How does a small helical protein hold on to a surface that mixes greasy side chains, charges of both signs and exposed loop backbone? That is the problem posed by this site on a dinitrogenase iron-molybdenum cofactor biosynthesis domain-containing protein from the Asgard group. Covering nonpolar atoms is generally favorable, but polar groups that lose their water need new partners.

The target sequence: MNAQKIAVTADIENGLNSPISGHFGHCRAFIVTTIEDGEIAKVETIPNLSHSSCAEPVNQLVELGVDVLITMGMGMKPFMTAQQLGLTIVRSGNATVGDAVRAYLKGLGEIMDRDGLCGGAGGGCH

The starting minibinder, 66 residues long: SAYDRRDLRLLLDQLAGVLDAYQRNEQRLQQGQDPREYIRNQAENIEGAARIIRNIAEALRRLAAQ

All structures and binding effects here are predicted by computation, and none is measured. Each mutant is compared with its parent, the best design up to that point.

## Mutant 1: G48D

What happens when G48D puts an acidic side chain on the binder's second helix?

Result: The mutation is predicted to strengthen binding, and this mutant becomes the parent. Gly48 only grazes the target's Lys106, whereas Asp48 rests against it, plausibly helped by their opposite charges. The gain comes even though binder Arg28, Asn45 and Ile52 lose contacts with target Glu39, Lys106 and Gly107, respectively.

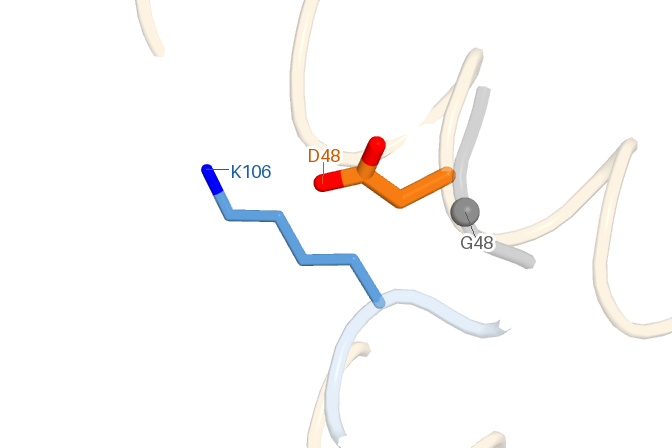
G48D beside target Lys106, with the old residue in gray, the new in orange and the target in blue. Each close-up shows one of several predicted models, with close polar atoms joined by dashes; only those that persist from model to model count as bonds in the text.

## Mutant 2: Q14Y

On the first helix, how does Q14Y, an amide exchanged for an aromatic ring, fare?

Result: This mutant is expected to be a much weaker binder. Gln14 lies against the target's Tyr104 and hydrogen-bonds to its backbone. The mutant cannot be placed reliably, perhaps because tyrosine is too bulky to reproduce that bond.

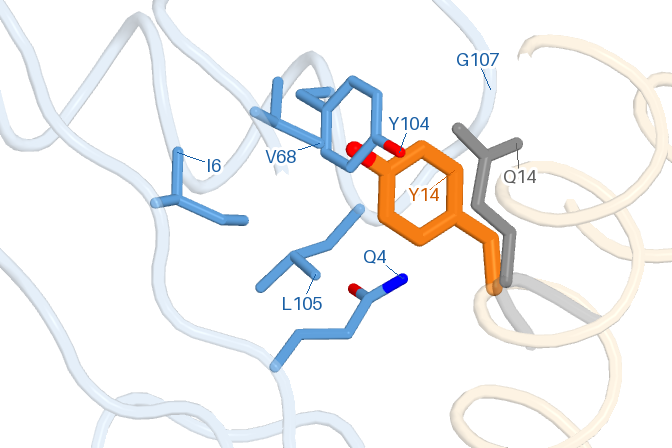
Q14Y overlaid on the parent's pose, near target Val68, Tyr104 and Leu105.

## Mutant 3: R51L

What does R51L do by making a charged position on the second helix hydrophobic?

Result: It is predicted to weaken binding greatly. Arg51 hydrogen-bonds to the backbone of target Lys106 and leans on Gly107 and Leu108. No dependable pose emerges with leucine, whose side chain cannot donate that bond.

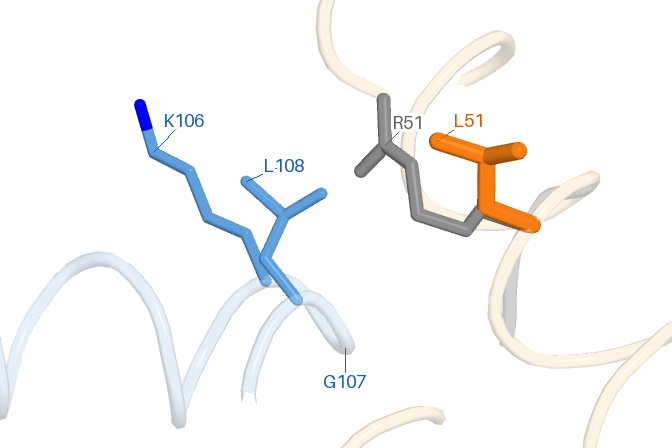
R51L on the parent's pose, with target Lys106, Gly107 and Leu108.

## Mutant 4: Y3T and R51E

Suppose Y3T shrinks a side chain early in the first helix while R51E reverses a charge on the second. What follows?

Result: A far weaker binder is expected, with no trustworthy pose. The binder gives up Tyr3, which touches target Gln83, along with Arg51. Glutamate probably suits the backbone near target Lys106 poorly, but the two effects cannot be separated here.

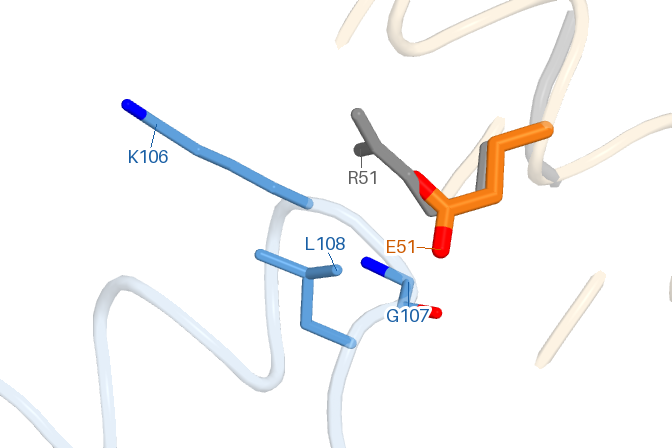
R51E superimposed on the parent's pose, beside target Lys106 to Leu108.

## Mutant 5: L10F

How does the first helix respond to a larger hydrophobic residue, as in L10F?

Result: Binding is predicted to weaken sharply. Leu10 nestles against Val68 and Thr88 on the target's strands. The mutant's placement is uncertain, but a rigid ring may not fit where branched leucine does.

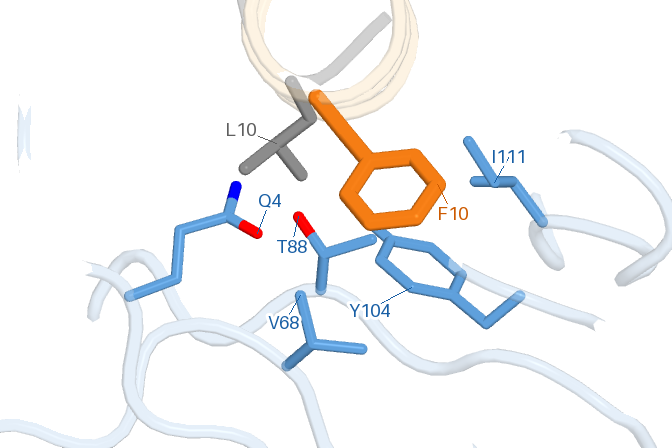
L10F laid onto the parent's pose, near target Val68, Thr88 and Tyr104.

## Mutant 6: N55R

What comes of N55R, which adds length and positive charge on the second helix?

Result: The mutant is expected to be a weaker binder. Asn55 hydrogen-bonds to the backbone of target Gly107. Arg55 keeps that bond and reaches the backbone of Gly109 too, while binder Ile52 regains its contact with Gly107. These added contacts do not explain the loss.

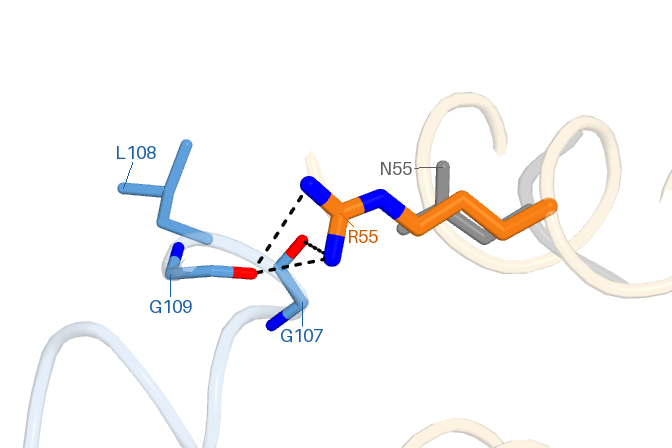
N55R beside target Gly107, Leu108 and Gly109.

## Mutant 7: Y3M and D48I

What if Y3M and D48I place a nonpolar side chain on each helix?

Result: The pair is predicted to weaken binding. In the parent, Tyr3 meets target Gln83 and Asp48 meets target Lys106; the mutant has no reliable pose. Losing the negative charge beside the lysine may matter, though either mutation could be responsible.

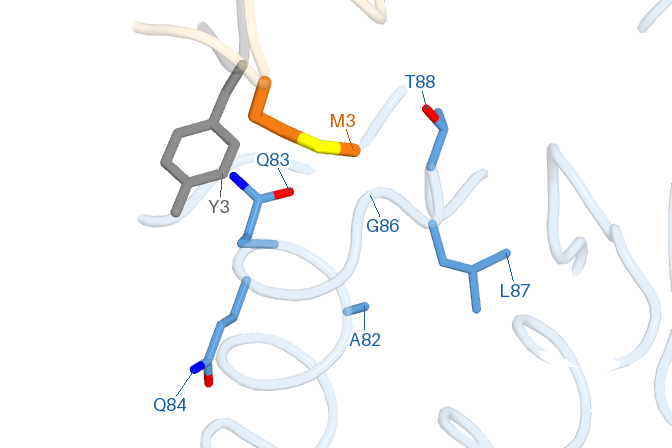
Y3M near target Gln83, Gly86 and Thr88.

## Mutant 8: D20E and I52H

How do D20E, a longer acid on the first helix, and I52H, a polar ring on the second, act together?

Result: They are predicted to weaken binding severely, leaving the pose unresolved. Asp20 sits near the like-charged target Asp37, and glutamate keeps that charge. Histidine may also be a poor substitute for Ile52 against target Lys106, but neither effect is isolated.

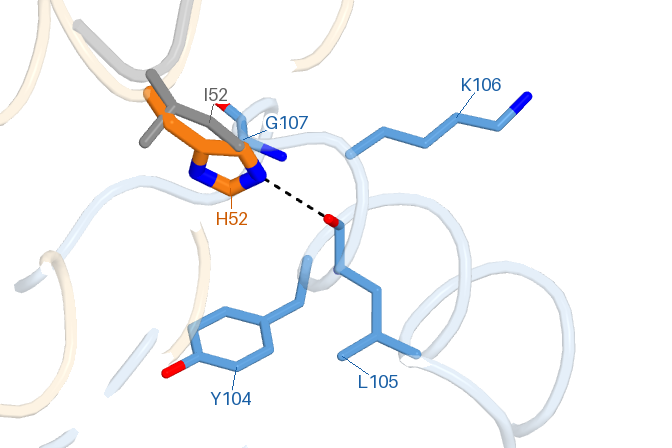
I52H with the target stretch from Tyr104 to Gly107.

## Mutant 9: D13Q

What is the effect of removing a negative charge from the first helix with D13Q?

Result: A much weaker binder is expected. Asp13 only brushes the target's Met1 and Gln4, and the mutant cannot be positioned with confidence. Such light contacts leave the large loss unexplained.

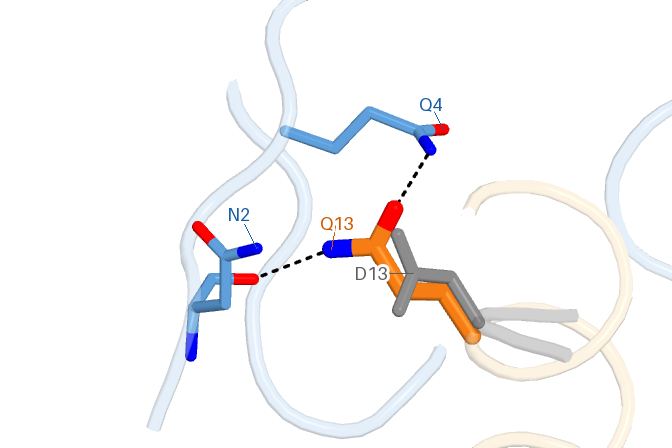
D13Q beside target Asn2 and Gln4.

## Mutant 10: R24Y

Farther along the first helix, what does R24Y do by trading charge for a ring?

Result: It is predicted to weaken binding substantially. Arg24 lies against target Glu39, forms a salt bridge with it and hydrogen-bonds to the backbone of Asp37. The mutant lacks a convincing pose, plausibly because tyrosine cannot supply that combination.

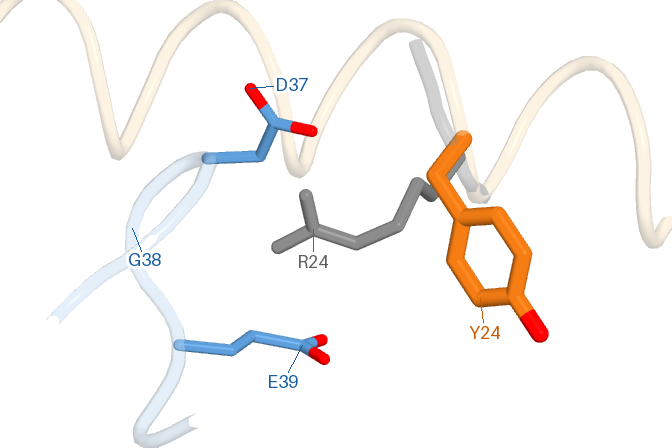
R24Y overlaid on the parent's pose, with target Asp37, Gly38 and Glu39.

## Mutant 11: R24K

And what of R24K, which keeps the positive charge at that position?

Result: This mutant is expected to be a weaker binder, though the loss is smaller than with tyrosine. Lys24 retains the salt bridge to target Glu39 but loses the close packing there and the bond to Asp37's backbone. Binder Ile52 picks up target Gly107. Arginine's broad guanidinium group apparently offers more than charge.

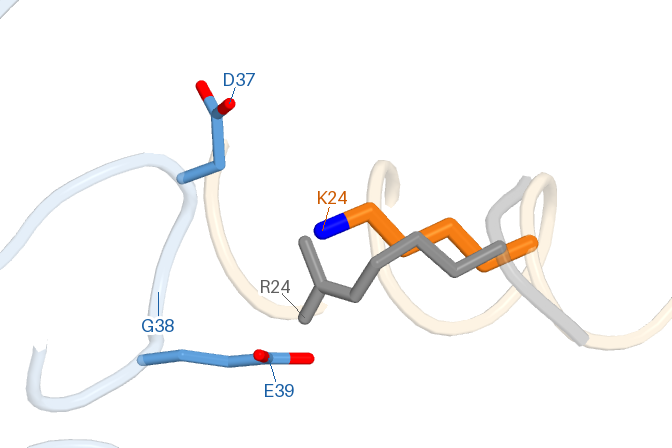
R24K facing target Asp37, Gly38 and Glu39.

## Mutant 12: Y3A

What happens when Y3A trims the ring near the binder's N-terminus to a methyl group?

Result: Binding is predicted to weaken greatly, and no reliable pose is found. As the only mutation, it suggests that this parent depends on Tyr3, perhaps through its contact with target Gln83.

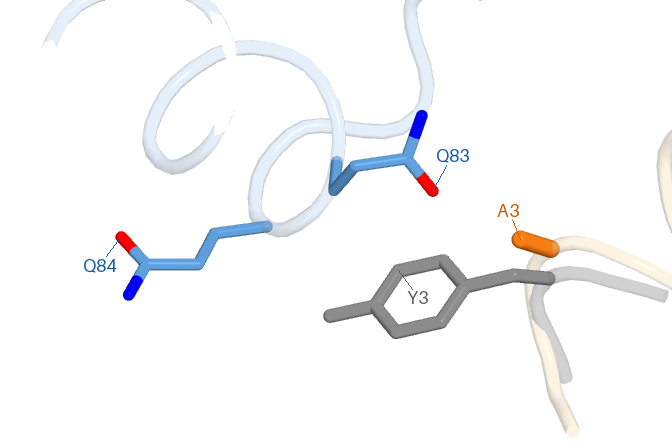
Y3A on the parent's pose, beside target Gln83 and Gln84.

## Mutant 13: N55Y

How does the second helix take to an aromatic residue, introduced by N55Y?

Result: The mutant is expected to be a far weaker binder. Its placement is uncertain, but the stiff ring may be unable to replace Asn55's hydrogen bond to the backbone of target Gly107.

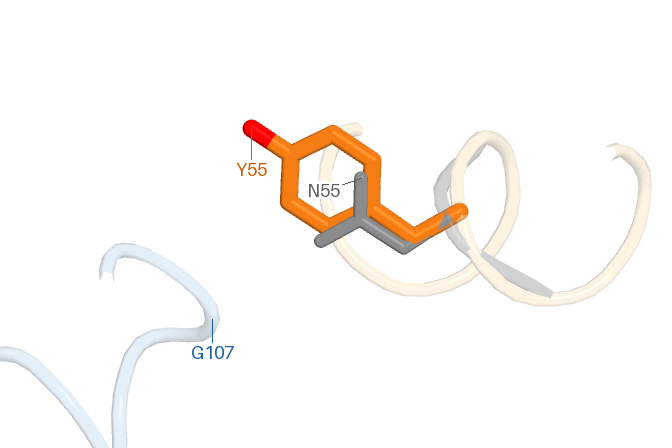
N55Y laid onto the parent's pose, next to target Gly107.

## Mutant 14: D20A

What follows when D20A cuts an acid on the first helix back to alanine?

Result: The mutation is predicted to strengthen binding greatly, and it joins G48D in the new parent. Asp20 holds a negative charge close to target Asp37, whereas Ala20 settles against that residue, so relief of repulsion is the likely cause. Binder Asp13 also gains packing against target Gln4.

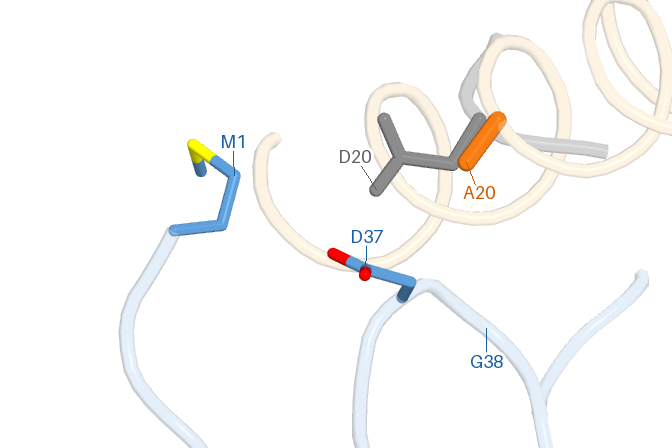
D20A with target Met1, Asp37 and Gly38.

## Mutant 15: R6T

Early in the first helix, how does the short, neutral side chain of R6T compare?

Result: A weaker binder is expected. Arg6 lies along target Gly86 and hydrogen-bonds to its backbone, while Thr6 merely skims Thr88, probably for lack of reach. Binder Asp13 also loses its packing against target Gln4.

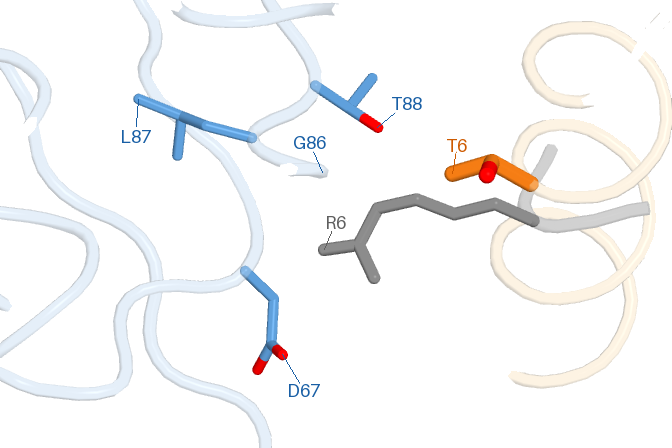
R6T near target Asp67, Gly86 and Thr88.

## Mutant 16: R51Q

What does R51Q do by placing a polar but uncharged residue on the second helix?

Result: It is predicted to weaken binding sharply, with no dependable pose. Arg51 bonds to the backbone of target Lys106 and rests on Leu108. Glutamine can donate hydrogen bonds too, so arginine's length or charge seems to matter.

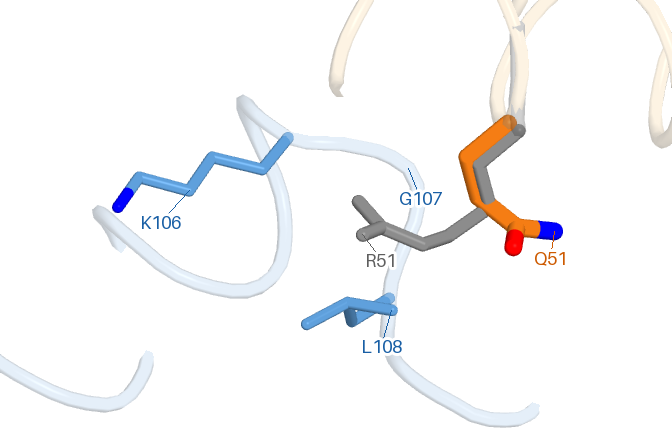
R51Q superimposed on the parent's pose, with target Lys106 to Leu108.

## Mutant 17: Y3A and N55K

What happens when Y3A on the first helix is paired with N55K on the second?

Result: The pair is predicted to strengthen binding, and both mutations are kept. Ala3 retains little of tyrosine's contact with target Gln83, while Lys55 bonds to the backbone of target Gly109 as well as Gly107. Binder Glu44 gains a salt bridge to target Lys106, and binder Asp13 loses its packing against target Gln4.

Neither mutation can take the credit alone. Y3A by itself is predicted to be very costly in the earlier parent, which lacks D20A, and N55R makes the same backbone bonds yet ranks below its parent. The surrounding sequence may matter.

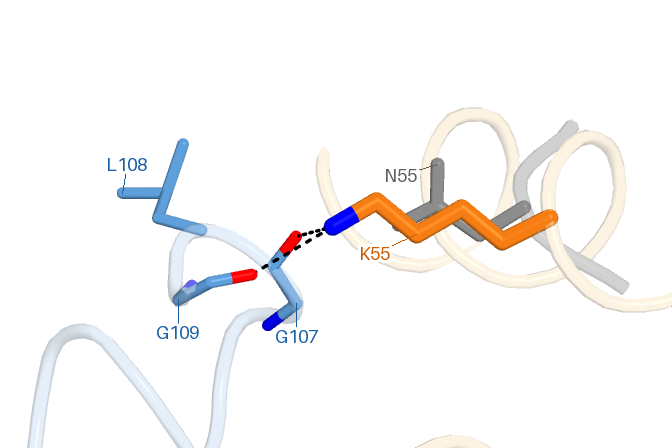
N55K beside target Gly107, Leu108 and Gly109.

## What does this target want?

The best design overall carries Y3A, D20A, G48D and N55K, and is expected to be a much stronger binder than the start, with a confidently modelled interface.

Its sequence: SAADRRDLRLLLDQLAGVLAAYQRNEQRLQQGQDPREYIRNQAENIEDAARIIRKIAEALRRLAAQ

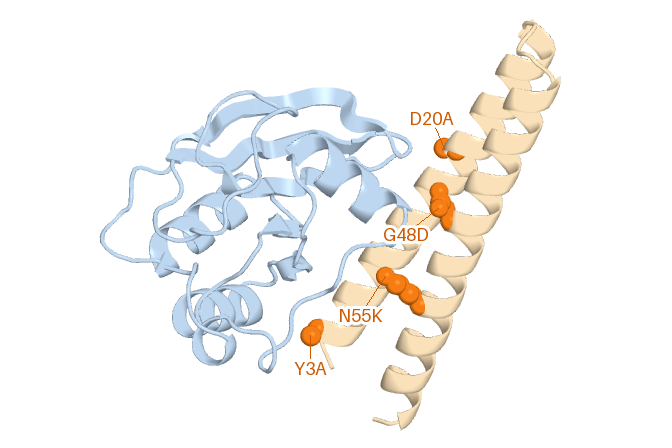
The final complex, with the target pale blue, the binder pale orange and side chains that differ from the start as orange spheres.

On the binder's first helix, the predictions favor a long arginine at 6 against target Gly86, leucine at 10 against Val68 and Thr88, and glutamine at 14 bonding to Tyr104. Facing the target's acidic Asp37 and Glu39, they favor a small neutral residue at 20 and arginine at 24.

On the second helix, they favor aspartate at 48 beside target Lys106 and arginine at 51 bonding to that lysine's backbone, with binder Glu44 and Ile52 also in contact. Lysine at 55 and alanine at 3 are supported only as a pair.

The predictions argue against aromatic rings at binder positions 10, 14, 24 and 55, an acid at 20, glutamine in place of Asp13, and every tested replacement of Arg6, Arg24 or Arg51.